Fitting a minibinder to a charged sheet

The target, a putative pterin-4-alpha-carbinolamine dehydratase from Geodermatophilaceae, posed an awkward chemical problem. Its binding site lay across strands rich in arginine, aspartate and small polar residues. Such groups are well solvated, so a binder that covers them must repay the cost of displacing water through close packing, hydrogen bonds or charge pairing.

Target sequence: MGAAEVAAALAGLPAWQGDEHGISRSRRFPSMLAAAEAVVEIAAEADEMDHHPDVDLRYRTMHVGLTTHDVGGVTELDLRLAREIDRVLGEDQGPRALDRTDEQRTRARRPPAQPGSGA

Starting minibinder, 91 residues: SKEEKAFRKLLENIKEDLEKAIKVVEELKEKLKEGGASSFTVNFASSAIKELKQLKELVEYMLENGAGDKKTAEEIKEDKKEIMNIAEPLA

The predicted pose of the binder on its target:
């Protein structure tokens, strides 16, 4: 696919980045085991499609890459697999939306100036 | 108050550390490109930069709004360490 087509497709894949040569996504998991279990699920989808990503698992961080080597770039198969991988991994897992939306993240967004706070 | 000033100083230090970390990974990414690394590896460095920038944005939000607490600040420091431990070996 050309650069403009890949850029348009990436607008619909907010967790993914890259260009016409390859697209990729990362996610940090609660544990290495959780990351490994997700790799197994991704592998199952890839085997079903007969189209496979590159996967790098470092501790509890996974980096997944997609390209079609025979074409030397991103294809519709890569985009299809990216959408299946999103179903496995979930969308938009940045620091603000870590798997735990816990009280610390909520506290970090408290209103400015609390009455009676230390001043 | 002394506590509020100390917390702001902690956040400023974390922000500075994040800025330095972003620079390190940006330089590493450029070296990877110059060395002919695959787009996969270069994009992994880009993902690390993106995550570090998101942490910096959170710290900036806390500074601008007088928000957050020490536990959140320590979590940001730990996240930064983990990101750097993954990113630096890419080179």
């Amino acid at each position: 696919m050309g650069a403009a087509e890949v850029a348009a497709a990436l607008a619909g894949l907010p967790a993914w980045q890259g260009d016409e040569h390859g697209i990729s996504r990362s996610r940090r998991f609660p544990s290495m085991l959780a990351a490994a279990e997700a790799v197994v699920e991704i592998a199952a989808e890839a085997d079903e499609m007969d189209h496979h990503p590159d996967v790098d698992l470092r501790y509890r961080t996974m980096h997944v890459g997609l390209t079609t080597h025979d074409v030397g770039g991103v294809t519709e198969l890569d985009l299809r697999l990216a959408r299946e991988i999103d179903r496995v991994l979930g969308e938009d897992q940045g620091p603000r939306a870590l798997d735990r939306t816990d009280e610390q993240r909520t506290r970090a967004r408290r209103p400015p100036a609390q009455p009676g706070s230390g001043a | 108050s002394k506590e509020e000033k100390a917390f702001r100083k902690l956040l400023e230090n974390i922000k500075e550390d994040l800025e330095k970390a972003i620079k390190v990974v940006e330089e590493l990414k450029e070296k990877l490109k110059e060395g002919g690394a695959s787009s996969f590896t270069v994009n992994f460095a880009s993902s690390a930069i993106k995550e570090l920038k998101q942490l910096k944005e959170l710290v900036e939000y806390m500074l601008e709004n007088g928000a957050g607490d020490k536990k959140t600040a320590e979590e940001i420091k730990e996240d930064k360490k983990e990101i750097m431990n993954i990113a630096e070996p890419l080179a």

All structures and outcomes described here were predicted by computer, and none was checked by experiment.

At the start, binder helix 2 laid F40 and F44 across the sheet around target D56 and H63, while helix 3 set D79 and E82 against target arginines. Each variant was compared with the reference, meaning the best design so far. Substitutions always refer to the binder.

The first variant, E51→Q + Q54→N + A67→I, was computed to be unfavorable. In the reference, binder E51 formed a salt bridge with target R28, while binder Q54 and A67 rested on target P95 and R110, respectively. The variant could not be placed reliably. Losing the charge pair may have mattered, but the three substitutions were not separated.

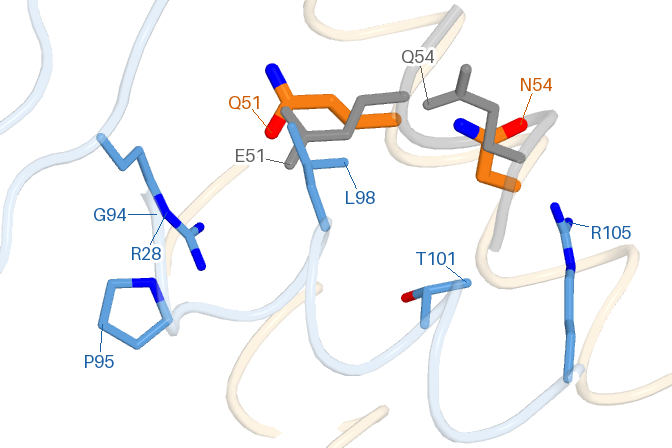
Q54→N and E51→Q are shown with old side chains in gray, new ones in orange and target residues, including R28 and P95, in blue. Throughout, dashed lines are the polar contacts of just the one model drawn; the discussion ignores those that don't recur across predictions.

For E4→M + L90→H, the predicted effect was strongly negative. Binder E4, on helix 1, had only grazed target S117 and G118, and binder L90, on helix 3, had only grazed target R58. No dependable binding geometry emerged, and such faint contacts did not explain the size of the loss.

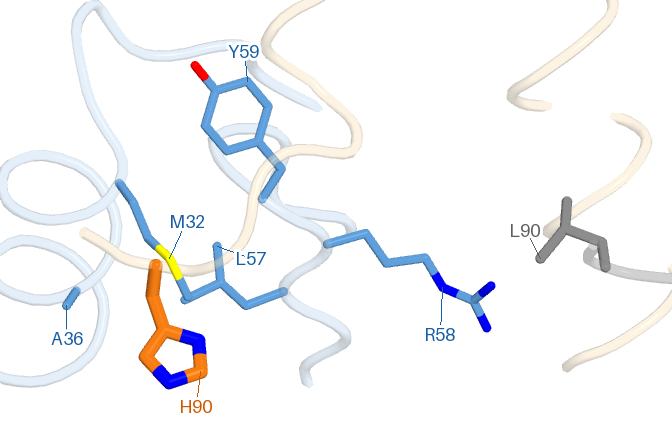
L90→H is overlaid on the reference pose near target L57, R58 and Y59.

F40→S + D79→W was also computed to be strongly unfavorable. Binder F40 had covered target D54, D56, H63, V64 and G65, and binder D79 had paired with target R28. The new arrangement was uncertain. Serine could hardly cover the area of a phenyl ring, and tryptophan removed a charge, so either could have contributed.

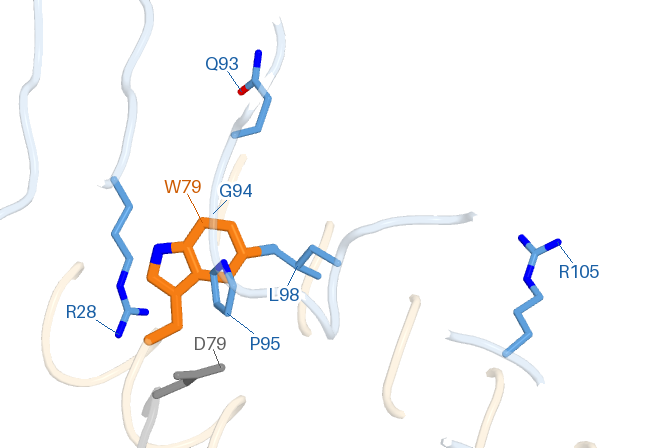
D79→W is shown near target R28, P95 and L98.

The single substitution E82→V had a large negative predicted effect. From helix 3, E82 had lain against the target loop at Y59 and R60 and formed a salt bridge with that arginine. The variant had no trustworthy pose. Valine is short, uncharged and less suited to a helix, which suggested that this position needed glutamate's reach or charge.

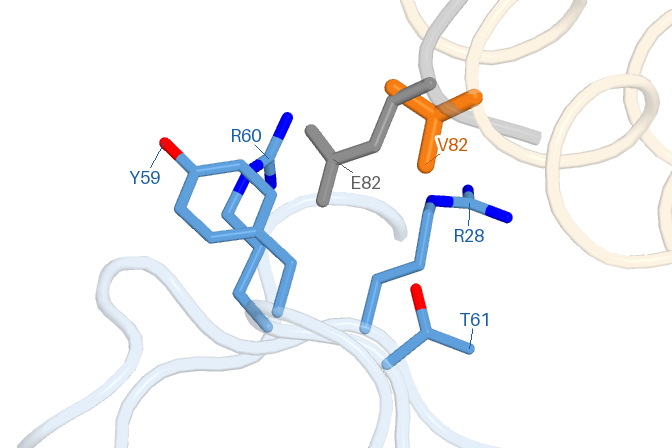
E82→V is shown beside target Y59, R60 and T61.

Combining F44→A + S47→F + A67→G was computed to be unfavorable. Binder F44 had spanned target D56, R58, T61 and H63, and binder S47 had hydrogen-bonded to target Q17 and S26. The variant gave up both that ring and that hydroxyl, and glycine may have loosened the binder's loop. Without a reliable model of the complex, the cause stayed open.

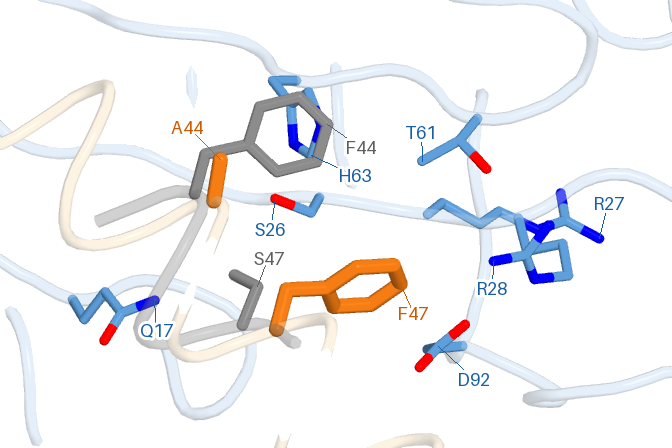
S47→F and F44→A are shown with target Q17, S26, T61 and H63.

With S47→Y, the predicted effect was positive, and this variant became the reference. Serine's hydrogen bonds to target Q17 and S26 gave way to tyrosine packing against target S26 and T61. The binder shifted, and its I86 lost contact with target R58. A broad ring reaching from helix 2 across neighboring strands apparently outweighed those losses.

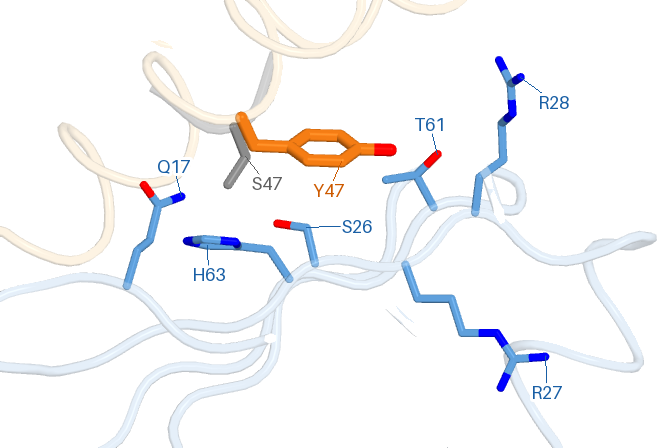
S47→Y is shown among target Q17, S26 and T61.

L58→I was computed to be neutral and was not kept. Although the pose moved, neither isomer made a lasting target contact from this helix 2 position, consistent with the branching of the side chain mattering little.

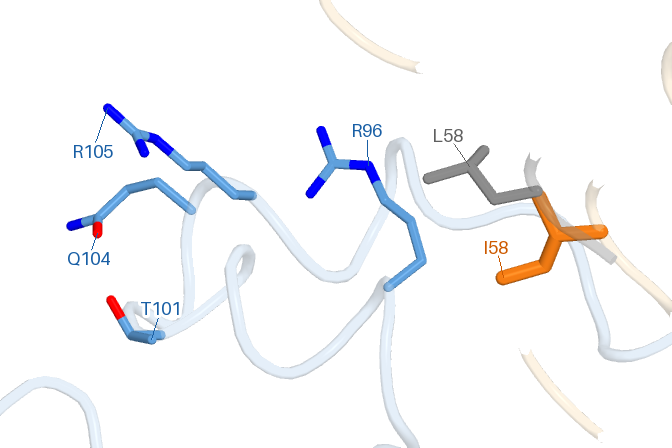
L58→I is shown near target R96, T101 and R105.

The pair L58→D + A67→I was computed to be favorable, and both were carried forward. Where leucine had found no steady partner, aspartate formed salt bridges with target R96 and R100 and touched target L98. In the adjusted pose, binder Q54 met target R96 and binder M62 met target L98. Binder residue 67 merely brushed target A108 before and after. Charge pairing was therefore the likelier explanation, though aspartate was not tested alone.

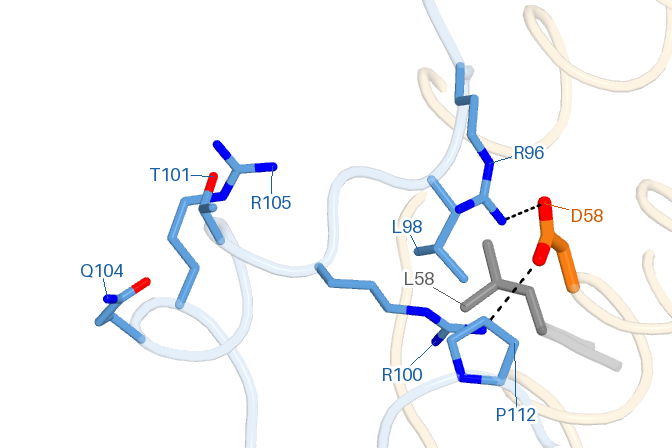
L58→D is shown with target R96, L98 and R100.

S39→R + L55→Y had a strongly negative predicted effect. On binder helix 2, S39 had lightly touched target H21 and G22, while binder L55 had no regular partner. The variant found no convincing placement. Larger side chains may have crowded the interface, but the old contacts offered no clear explanation.

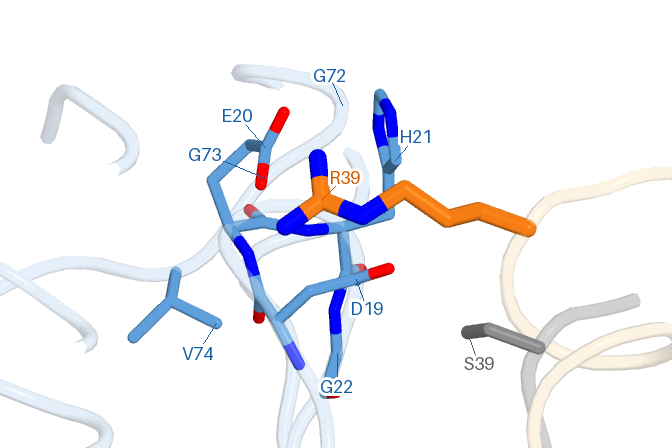
S39→R is overlaid on the reference pose near target E20, H21 and G22.

For N43→S + E64→D + D79→W, the predicted effect was positive, and all three entered the reference. Binder N43 had hydrogen-bonded to target S24 and, through a backbone bond, Q17; the smaller serine bonded to target S24 and H63. Binder position 79 exchanged its salt bridge with target R28 for packing against it, a sensible pairing because arginine's flat, charged end associates well with aromatic rings. Binder position 64 stayed out of contact, and binder M62 left target L98 as the pose shifted. No substitution could take sole credit, but the tolerance of W79 here pointed toward F40→S as the problem in the earlier pair.

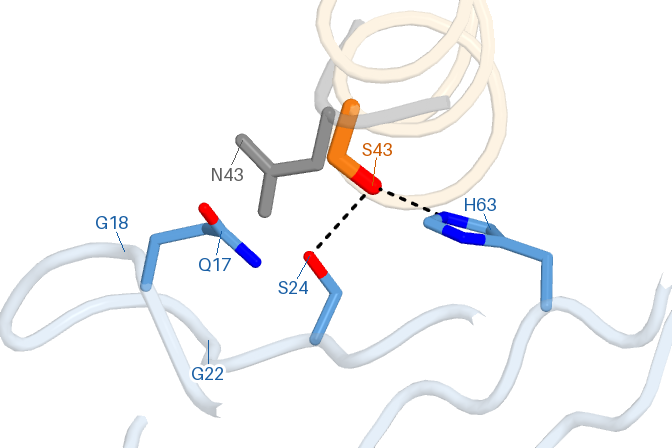
N43→S is shown with target Q17, S24 and H63.

E4→R left the prediction essentially unchanged, and the reference stood. Neither side chain engaged the target steadily from helix 1, which probably explained why even a charge reversal made so little difference.

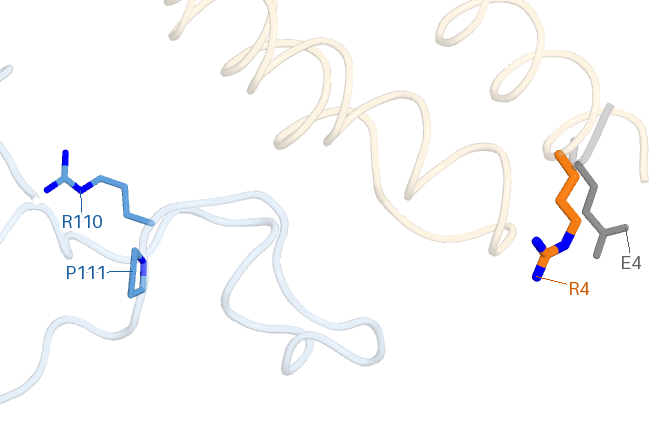
E4→R is shown with target R110 and P111.

P89→M was computed to be unfavorable. Methionine on helix 3 settled against target R58, which proline had only skimmed, and binder Y61 and M62 gained contact with target L98. However, in the shifted pose binder E82 no longer packed against target R60. The added contacts may have come at the expense of a more valuable one.

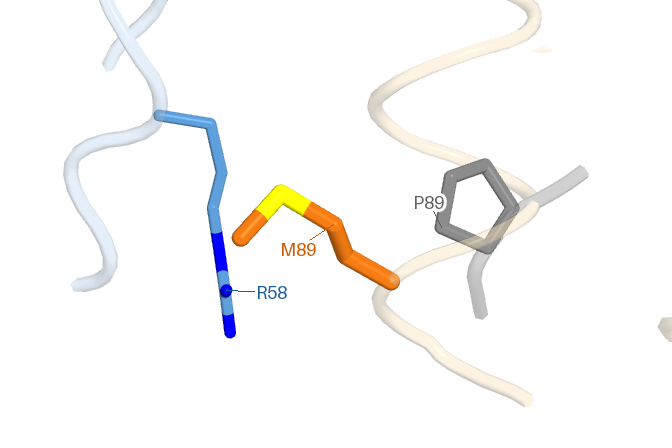
P89→M is shown beside target R58.

The predicted effect of F40→Y + D69→N was negative. Tyrosine retained most of phenylalanine's packing, apart from target V55, and added hydrogen bonds to target D56 and H63. Binder loop residue 69 had no steady contact in either form. Binder M62 gained target L98, but binder F44, E82 and I86 lost their packing on target D56, R60 and R58, respectively. Accommodating the hydroxyl plausibly moved the binder away from a better overall fit.

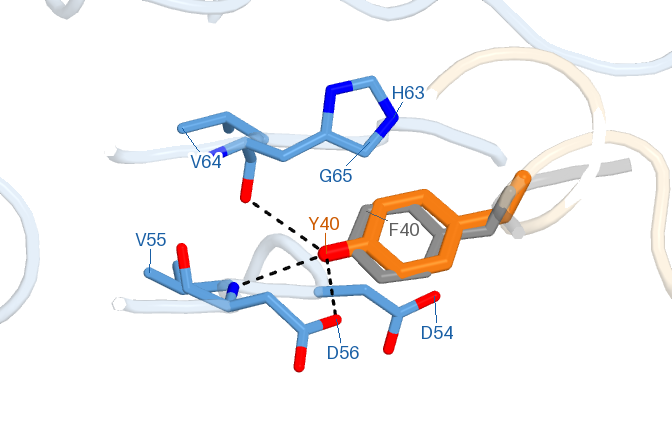
F40→Y is shown against target D54, V55, D56 and H63.

Q54→E + L55→Y + P89→M was computed to be highly unfavorable. Binder residue 54 remained at the fringe of target R96. Binder Y55 hydrogen-bonded to target R28, where leucine had just brushed target A97. Binder M89 again met target R58, and binder W79 reached target R96 in the altered pose. These gains did not explain the result, although L55→Y and P89→M had each appeared in an unfavorable variant before.

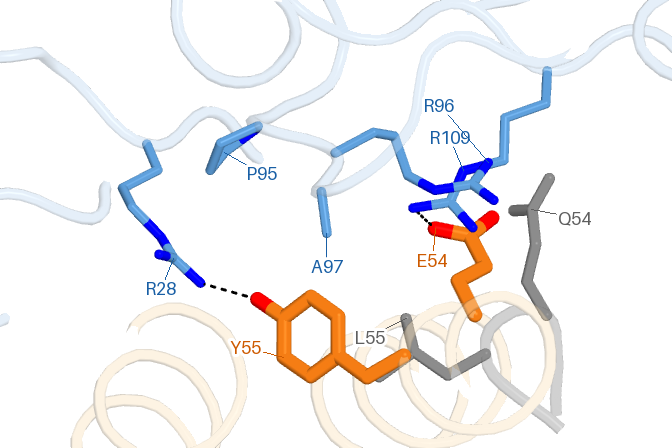
Q54→E and L55→Y are shown near target R28, R96 and A97.

With E4→N + R8→K + Y47→M, the predicted effect was negative. Methionine touched target Q17, R25, S26, H63 and P95, but lacked tyrosine's contact with target T61. Binder K8 lost arginine's contact with target G118, and binder position 4 remained free. As the pose changed, binder E51 met target R96, while binder F40 lost its backbone hydrogen bond to target H63. A flexible chain may have seated helix 2 less well than a ring, though the helix 1 changes could also have contributed.

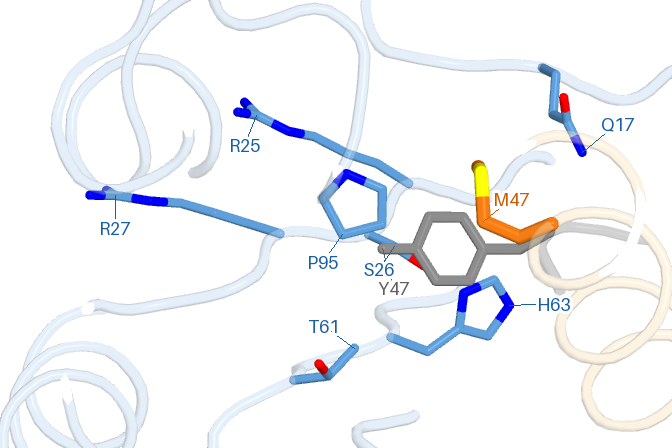
Y47→M is shown among target Q17, S26, T61 and H63.

G68→Y + W79→Y was computed to be about neutral and was not adopted. Binder loop position 68 made no lasting contact either way. Binder Y79 lay against target R28, as tryptophan had, and also reached target P95, R96 and A97 in a shifted pose. Either aromatic ring seemed able to serve beside this arginine.

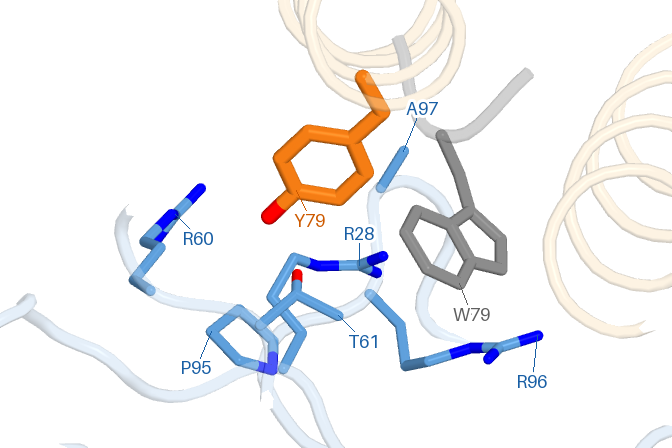
W79→Y is shown with target R28, P95, R96 and A97.

The best design overall thus carried N43→S + S47→Y + L58→D + E64→D + A67→I + D79→W. It was computed to be far more favorable than the start, and its interface was predicted with confidence.

Final sequence: SKEEKAFRKLLENIKEDLEKAIKVVEELKEKLKEGGASSFTVSFASYAIKELKQLKEDVEYMLDNGIGDKKTAEEIKEWKKEIMNIAEPLA

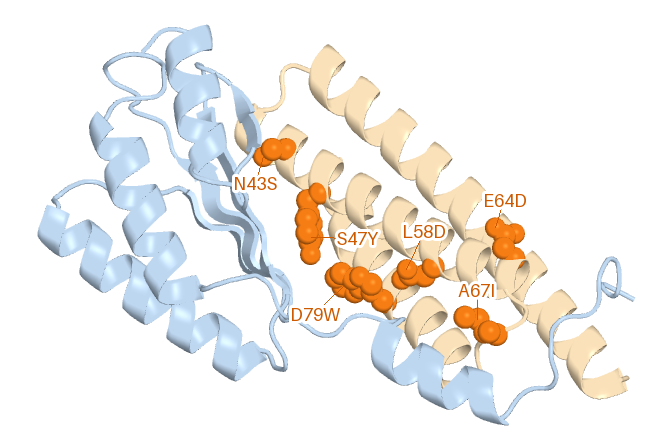
The whole final complex is shown with the target in pale blue, the binder in pale orange and side chains that differ from the start as orange spheres.

Taken together, the predictions favored an aromatic face on binder helix 2: F40 over target residues 54–56 and 63–65, F44 over target D56, R58, T61 and H63, and Y47 over target S26 and T61. Both phenylalanines also made backbone hydrogen bonds to target H63, and the binder's small, polar S43 linked target S24 and H63. On helix 3, they favored glutamate at 82 for target R60, with I86 against target R58 and T61, and accepted tryptophan or tyrosine at 79 beside target R28.

Around this core, aspartate appeared useful at binder position 58, although the final model showed it packing on target L98 without its earlier salt bridges. Binder T72, I76 and R8 added contacts with target L98, A97 and G118, respectively. The predictions disfavored valine at binder position 82 and methionine at 89. With less certainty, because the substitutions came in groups, they also disfavored replacing F40, F44 or Y47, or placing tyrosine at 55. Extra contacts tended not to help when they came with a disturbance of the binder's hold on target H63 or R60.